# Redesigning a nanobody against a citrate/malate response regulator

Target, response regulator of citrate/malate metabolism from Actinomycetes (possibly one domain of it): MQTAELVRDALHSADDDLSATECAASTGLSRVSARRYLEHFAESGTAEVRLKYGTAGRPERRYHWIGT

Binder, starting nanobody (VHH) of 126 residues: QVQLVESGGGLVQAGDSLRLSCAASGRTSGILSVAWFRQAPGKEREFVAAIQWSGGRTYYADSVRGRFTISKDNAKNTVNLRMNSLKSEDTAIYYCAAILPDDDDDDNENGLEMYWGQGTQVTVSS

The predicted pose of the binder on its target:
């Protein structure tokens, strides 16, 4: 199974979106590897980068599945 | 490499409205979103509102939802915060921030870089 398919499946299965850390936990990849694949999907338009704002500080970068 | 200039702060009475502006210059094509934060004396800085640069999706803190409106003027690279029904608890320094990807740092868990304006004071008297 290709690593890209693991990441795509994790992203597609997410309730709404997921972070690189969550993707890494789901797939068994390193966070760095998971982020690289997620960014690939975002660059190709099959995923969307979203920002999650808390009560303070830096927002969290999250990825949402769009599809083809 | 993004410069932000806030304007529009001032002293107003409770119930008044005020509009803040944040003008962005420099490498604005890389901006993911622009957000407003505020910090009252003796408190932590808190998120107020944000607008995603592409598509215009907006986000609001619960404390301001329904009273504040964030918008973007694409022609001027300017983000506005319209603040209605101001209350004394809205008194703070308001900061705008540009949020960009930080792709060069493999150890950066968020992958984000922020550029901050200098802030503008909003004071709401009872």
């Amino acid at each position: 199974m290709q690593t890209a398919e693991l990441v795509r499946d994790a992203l597609h299965s997410a309730d709404d979106d997921l972070s690189a850390t969550e993707c890494a936990a789901s797939t068994g990849l390193s966070r760095v590897s998971a982020r690289r694949y997620l960014e690939h999907f975002a660059e190709s338009g099959t995923a969307e980068v979203r920002l999650k704002y808390g009560t303070a500080g830096r927002p969290e970068r999250r990825y949402h599945w769009i599809g083809t | 490499q993004v410069q932000l200039v806030e304007s529009g702060g001032g002293l107003v009475q409770a119930g008044d409205s005020l509009r803040l502006s944040c003008a962005a210059s420099g490498r604005t094509s890389g901006i993911l979103s622009v957000a407003w934060f505020r910090q009252a004396p003796g408190k932590e800085r808190e998120f107020v509102a944000a607008i995603q640069w592409s598509g215009g999706r907006t986000y609001y803190a619960d404390s301001v939802r329904g009273r504040f409106t964030i918008s973007k003027d694409n022609a001027k690279n300017t983000v506005n915060l319209r603040m209605n029904s101001l209350k004394s608890e809205d008194t703070a320094i308001y900061y705008c921030a540009a949020i960009l990807p930080d792709d060069d740092d493999d150890d950066n868990e968020n992958g984000l870089e922020m550029y901050w304006g200098q802030g503008t004071q909003v004071t709401v008297s009872s």

Response regulators are typically the output half of bacterial two-component signalling systems. The site discussed here combines a helix carrying R31, V32, R35 and E39, strands carrying E48, V49, R50, L51 and R61, and loop residues Y53 to G57, R58 and P59. It is rich in arginine, with a few acids and an apolar patch around L51, Y53 and P59.

Every structure and every effect below is computed, not measured, and no experiment has confirmed any of them. Residues are numbered sequentially along each chain, so the binder numbers are not those of a standard antibody scheme. The starting nanobody has no reliably predicted placement on the target, so the first comparisons come without trustworthy contacts. It serves as the first baseline.

## Trial 1: I99A and D107S

Both mutations fall in CDR3: I99A trims an aliphatic side chain near the start of the loop, and D107S removes one charge from a run of six aspartates. Predicted effect on affinity, I99A with D107S: none expected. The baseline stays as it is. Neither version docks reliably, so the contacts cannot say whether the two changes are harmless or offset each other.

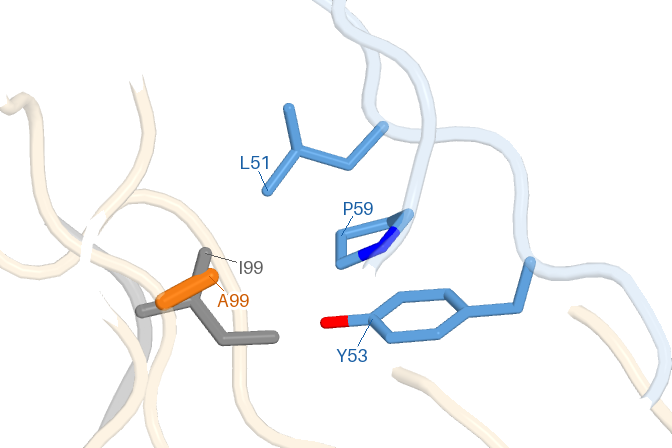
Close-up of I99A with target residues L51, Y53 and P59; the old side chain is gray, the new one orange and the target's residues blue. In every panel, a dashed line is a polar contact in that particular model; the text counts only contacts that most of the models share.

## Trial 2: A35F and L112I

A35F puts a large aromatic ring at the end of CDR1, while L112I swaps one aliphatic side chain for its isomer late in CDR3. The pair, when placed in the baseline, is predicted to shift binding to the target unfavorably, and it is not kept. The bulk added at 35 is the more drastic change, but without a dependable pose the loss cannot be assigned to either mutation.

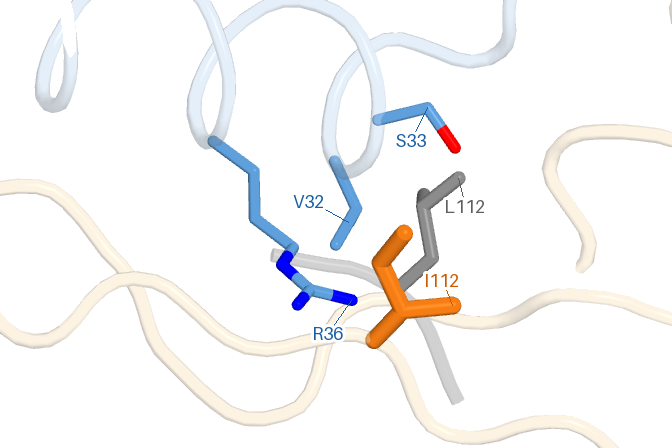
Close-up of L112I, with the old binder laid onto the new pose, and target residues V32, S33 and R36.

## Trial 3: D107T, N110D and L112G

All three mutations are in CDR3. One removes an acid, one adds an acid, and one strips a side chain down to glycine. The trio and its consequence for predicted complex formation with the target: a loss. The baseline is unchanged. Glycine gives up apolar surface and makes a loop more flexible, which may contribute, but there are no reliable contacts to test that against.

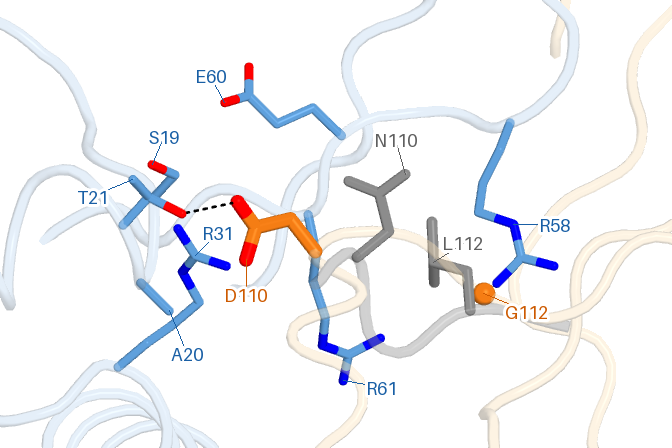
Close-up of N110D and L112G with target residues S19, A20, T21, R31, R58, E60 and R61.

## Trial 4: I99M

This trial changes only I99, to the longer, unbranched methionine. Predicted effect on affinity, I99M: detrimental. The isoleucine stays. Because the mutation stands alone, the loss belongs to it. Methionine is just as apolar, so shape or flexibility may matter more than greasiness, though no dependable pose shows how.

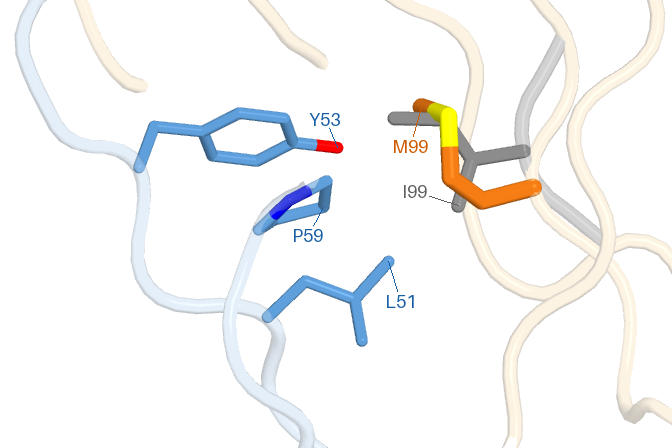
Close-up of I99M with target residues L51, Y53 and P59.

## Trial 5: S33V

S33 sits in CDR1, and valine replaces its small hydroxyl side chain with an apolar one. S33V, when placed in the baseline, is predicted to shift binding to the target unfavorably, so serine remains. This too is a single mutation, and the effect is its own. Valine cannot hydrogen-bond through its side chain, which may be the cost, but no reliable contact is available to confirm it.

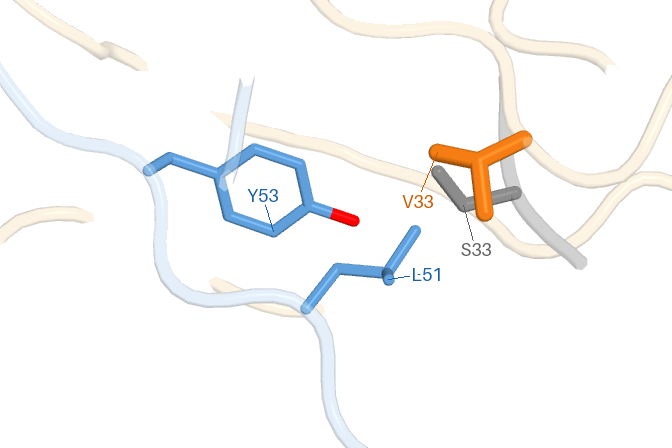
Close-up of S33V with target residues L51 and Y53.

## Trial 6: A50I, Y59F and P101V

A50I enlarges a small CDR2 residue, Y59F removes a hydroxyl at the far end of CDR2, and P101V replaces a rigid proline early in CDR3. The trio and its consequence for predicted complex formation with the target: a loss. None of the three is carried forward. With no trustworthy placement and three simultaneous changes, the cause stays open.

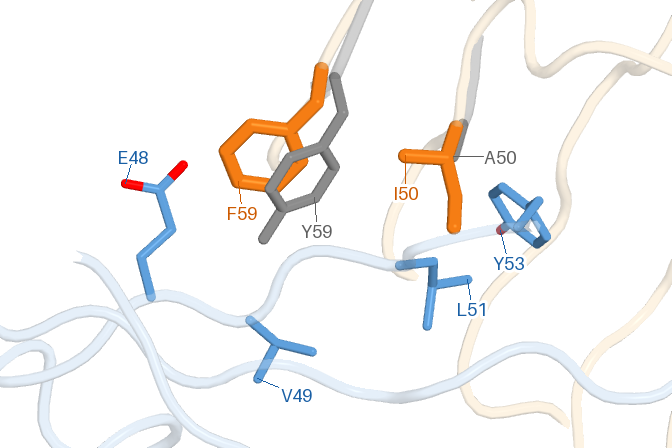
Close-up of Y59F and A50I, with the old binder laid onto the new pose, and target residues E48, V49, L51 and Y53.

## Trial 7: N110L, G111D and L112I

Three neighbors late in CDR3 change together: a polar residue becomes leucine, a glycine gains an acid, and a leucine becomes isoleucine. Predicted effect on affinity, N110L with G111D and L112I: beneficial. All three enter the new baseline, which now has a confident modelled pose.

In that pose, the binder's L110 rests against the target's R58 and E60 and shares a backbone-to-backbone hydrogen bond with R61. D111 forms salt bridges with R31 and R35, and its backbone hydrogen-bonds to R61. I112 nestles against R58, P59 and R61, with a backbone hydrogen bond to R58. The new acid among arginines is a plausible contributor, but the trial does not separate it from its neighbors.

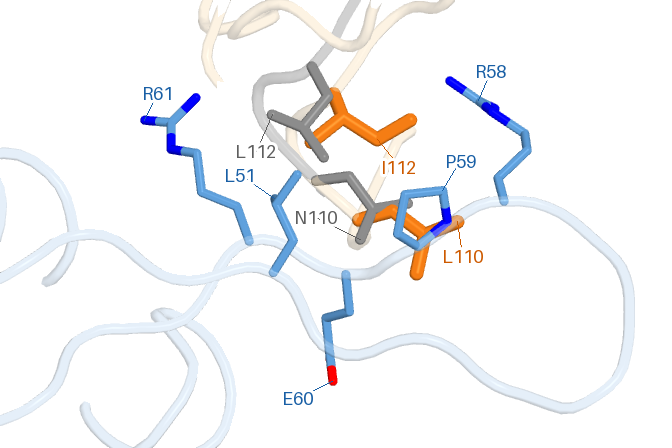
Close-up of L112I and N110L with target residues L51, R58, P59, E60 and R61.

## Trial 8: A35L, L110P and D111Y

A35L again enlarges the end of CDR1, while L110P and D111Y alter two of the positions just changed in CDR3. The trio, when placed in the baseline, is predicted to shift binding to the target very unfavorably. The baseline holds, and the reliable pose disappears.

Beforehand, A35 makes only slight contact with Y53, L110 sits against R58 and E60, and D111 pairs with R31 and R35. Tyrosine carries no negative charge to replace those salt bridges, a likely part of the loss, though the other two mutations may share it.

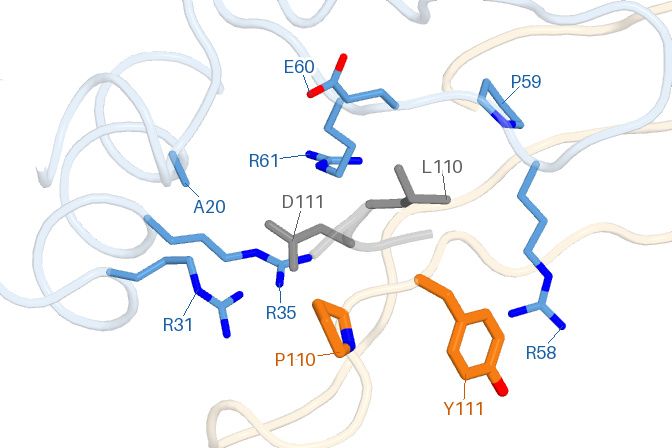
Close-up of D111Y and L110P with target residues A20, R31, R35, R58, P59, E60 and R61.

## Trial 9: E109S

E109, in CDR3 beside the residues just discussed, becomes a small, neutral serine. E109S and its consequence for predicted complex formation with the target: no real difference. The glutamate stays in the baseline. It only grazes T21 and R31, and the serine only grazes T21 and E60. A side chain with so little contact probably has little to lose.

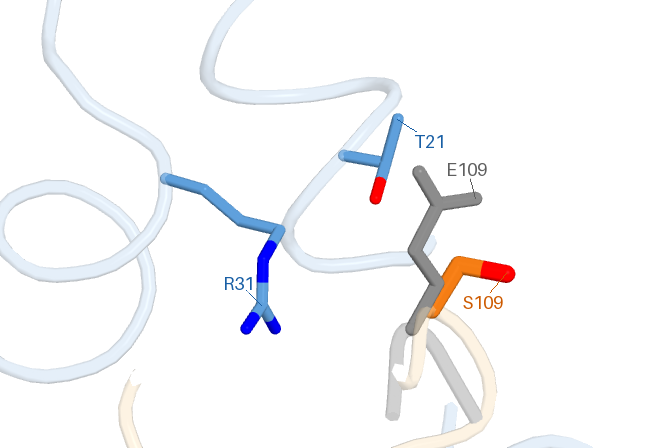
Close-up of E109S with target residues T21 and R31.

## Trial 10: S33L, I99Y and N108D

The mutations place a leucine in CDR1, a tyrosine near the start of CDR3, and an acid further along that loop. Predicted effect on affinity, S33L with I99Y and N108D: strongly detrimental. None is kept, and the confident placement is lost.

In the baseline, S33 hydrogen-bonds to the target's Y53, I99 lies against L51 and P59, and N108 has only marginal contact with R31 and R58. Leucine cannot maintain the hydrogen bond at 33, which may explain some of the damage, but the trio hides each mutation's share.

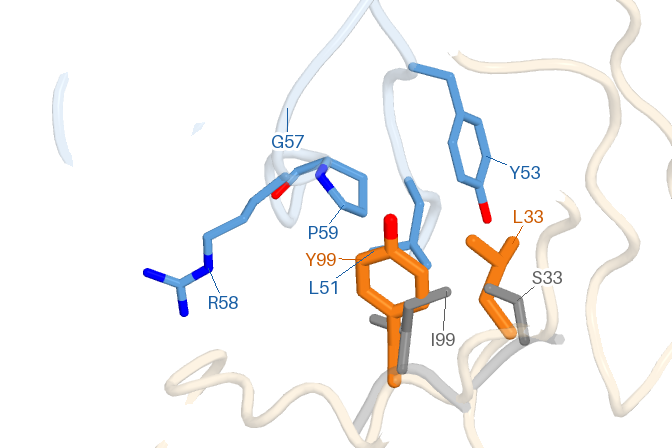
Close-up of I99Y and S33L, with the variant laid onto the earlier design's pose, and target residues L51, Y53, G57, R58 and P59.

## Trial 11: R57S, Y59F and D106T

R57S and Y59F alter CDR2, and D106T removes an acid from the aspartate run in CDR3. The trio, when placed in the baseline, is predicted to shift binding to the target very unfavorably, and the baseline stands.

This is a puzzling result. R57 lies close to the target's R50, a like-charge contact that serine should relieve. Y59 stacks against Y53, and phenylalanine keeps an aromatic ring there. D106 contributes a backbone hydrogen bond to R31, which does not depend directly on its side chain. The contacts do not account for so large a loss.

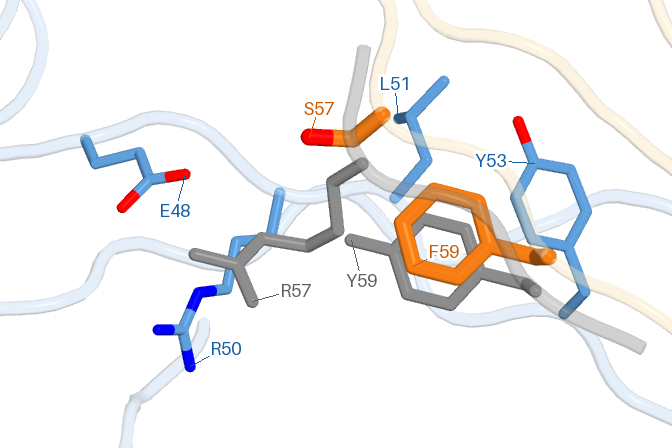
Close-up of Y59F and R57S with target residues E48, R50, L51 and Y53.

## Trial 12: Q52V, Y59K and I112M

Two CDR2 residues change character, from polar to apolar at 52 and from aromatic to charged at 59, while I112M alters an aliphatic side chain in CDR3. The trio and its consequence for predicted complex formation with the target: a large loss. The baseline is retained.

Before the change, the side chain of Q52 hydrogen-bonds to the backbone of V49, Y59 rests on Y53, and I112 covers R58, P59 and R61. Valine cannot make the side-chain hydrogen bond and lysine has no ring to set against Y53, so several contacts may be failing together.

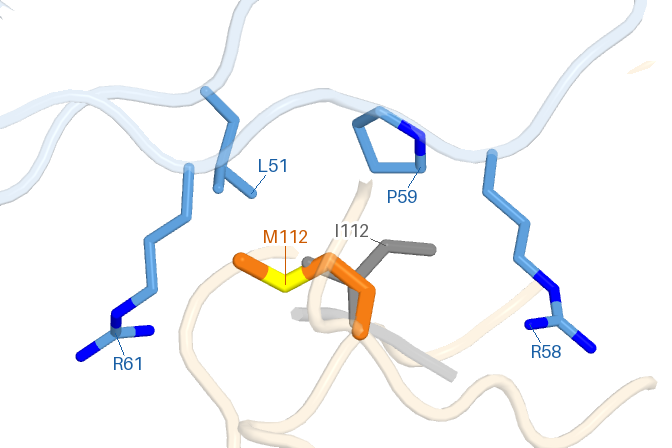
Close-up of I112M with target residues L51, R58, P59 and R61.

## Trial 13: N108D and L110S

Both mutations are in CDR3: N108D adds an acid, and L110S replaces an apolar side chain with a small hydroxyl one. Predicted effect on affinity, N108D with L110S: beneficial. Both join the new baseline.

N108 had only marginal contact with R31 and R58, whereas D108 forms a salt bridge with R58. S110 gives up leucine's contact with R58 and E60 but hydrogen-bonds to R58 and preserves the backbone-to-backbone bond with R61. Polar partners plausibly suit this arginine better, although the pair cannot be split. N108D also appeared in the losing set of trial 10, so its effect may depend on its companions.

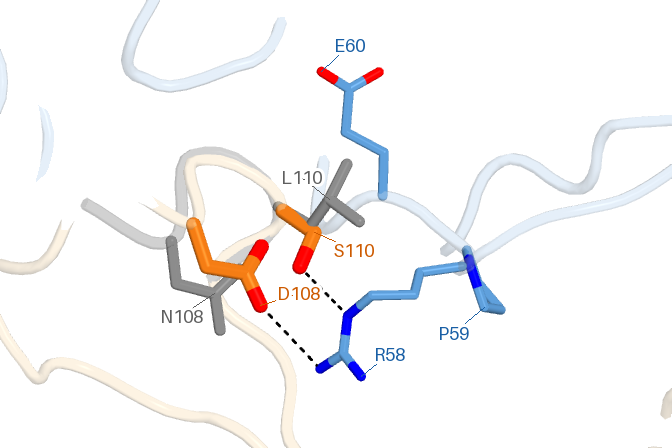
Close-up of L110S and N108D with target residues R58, P59 and E60.

## Trial 14: D103Y, D111R and I112V

Three CDR3 positions change: two aspartates become tyrosine and arginine, and an isoleucine loses one carbon. The trio, when placed in the baseline, is predicted to shift binding to the target very unfavorably. Nothing is carried forward.

In the baseline, D103 makes salt bridges with the target's R35 and R61, and D111 does so with R31 and R35. Arginine at 111 would put like charges together, probably a serious penalty, though its share cannot be isolated.

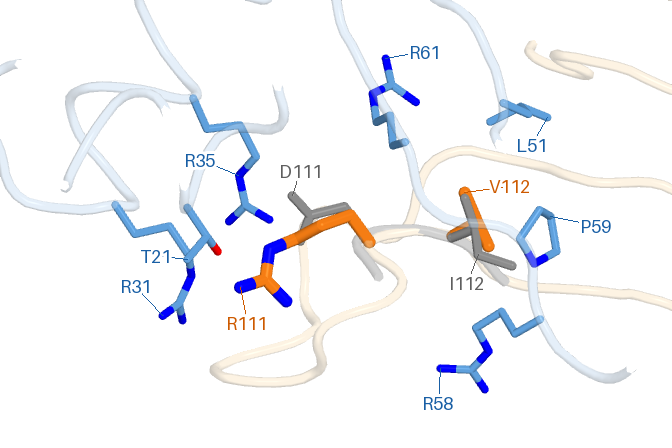
Close-up of I112V and D111R with target residues T21, R31, R35, L51, R58, P59 and R61.

## Trial 15: S110D and D111G

These adjacent CDR3 mutations in effect move the acid back by one residue. S110D with D111G and its consequence for predicted complex formation with the target: a large loss. The baseline keeps serine and aspartate.

S110 hydrogen-bonds to R58, and D111 holds R31 and R35. Glycine has no side chain to form those salt bridges, and an acid next door may not reach the same partners. The pair leaves the balance between the two changes unresolved.

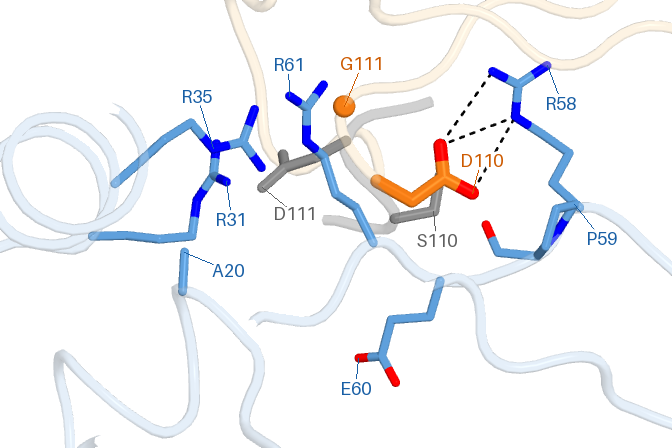
Close-up of S110D and D111G with target residues A20, R31, R35, R58, P59, E60 and R61.

## Trial 16: R57Q, D102I and D103A

R57Q neutralizes a CDR2 charge, while D102I and D103A remove two acids early in CDR3. Predicted effect on affinity, R57Q with D102I and D103A: strongly detrimental. The baseline is unchanged.

R57 again sits near R50, an apparently unfavorable pairing. D102 has only slight contact with R61, but D103 forms salt bridges with R35 and R61, and alanine cannot. That is the clearest candidate for the loss, not a proven one.

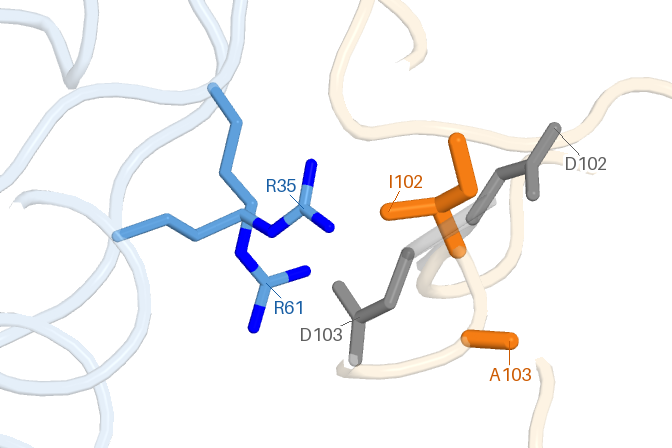
Close-up of D103A and D102I with target residues R35 and R61.

## Trial 17: S33D

The CDR1 serine at 33 becomes aspartate, with no other change. S33D, when placed in the baseline, is predicted to shift binding to the target very favorably, and it is adopted.

S33 already hydrogen-bonds to the target's Y53. D33 keeps that bond and also lies against L51 and Y53, while nearby A35 gains contact with Y53. There are costs: D108 loses its salt bridge with R58, and S110 its backbone-to-backbone bond with R61. The larger polar side chain may fit better beside Y53, but these exchanges do not fully explain so large a gain.

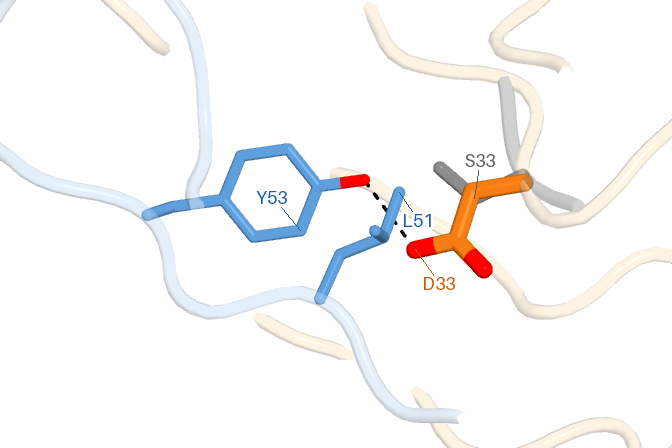
Close-up of S33D with target residues L51 and Y53.

## The final design

The overall best is the design from trial 17. It differs from the starting nanobody by S33D, N108D, N110S, G111D and L112I, and is predicted to bind far better, with a confident modelled interface: QVQLVESGGGLVQAGDSLRLSCAASGRTSGILDVAWFRQAPGKEREFVAAIQWSGGRTYYADSVRGRFTISKDNAKNTVNLRMNSLKSEDTAIYYCAAILPDDDDDDDESDIEMYWGQGTQVTVSS

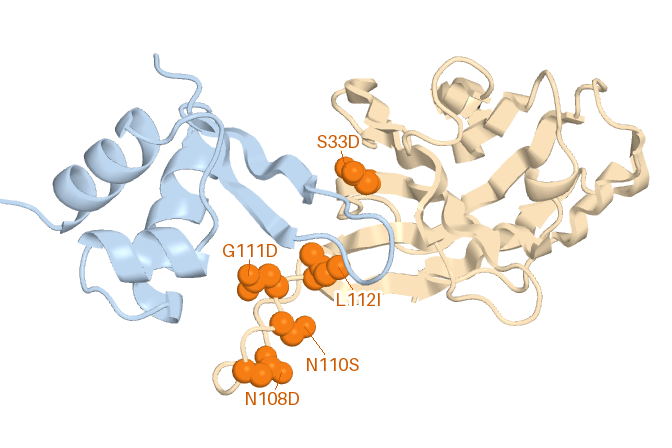
The whole final complex, with the target in pale blue, the binder in pale orange, and the side chains that differ from the start as orange spheres.

## What this target wants from a binder

The predictions favor acids facing the target's arginines. D111 pairs with R31 and R35, and D103 with R35 and R61. Tyrosine, arginine and glycine at 111, and tyrosine and alanine at 103, all appear in losing sets, though never alone. Position matters as well as charge: aspartate at 110 loses in both sets that contain it, and D108 no longer has its salt bridge in the final model.

Around Y53 and L51, position 33 offers the clearest lesson. Aspartate alone gains, valine alone loses, and leucine loses in company, so a polar side chain able to hydrogen-bond is favored. Y59 and the framework residue F47 supply aromatic contact with Y53. Keeping Y59 is prudent, since even phenylalanine appears only in losing sets. A35 and A50 also touch Y53, and larger replacements there have fared poorly, always alongside other changes. Q52 favors a polar side chain, and it hydrogen-bonds to E48 in the final model.

Isoleucine suits the apolar contacts at 99 and 112. Methionine alone loses at 99, while alanine there, paired with D107S, made no difference before a reliable pose existed. At 112, the evidence for isoleucine over other side chains comes only from combinations.

The main things to avoid are positive charge facing the arginine cluster, apolar side chains at 33, and added bulk near Y53. R57 calls for caution: its closeness to R50 looks unfavorable, yet both sets that replace it lose. Position 109 appears tolerant, at least of serine.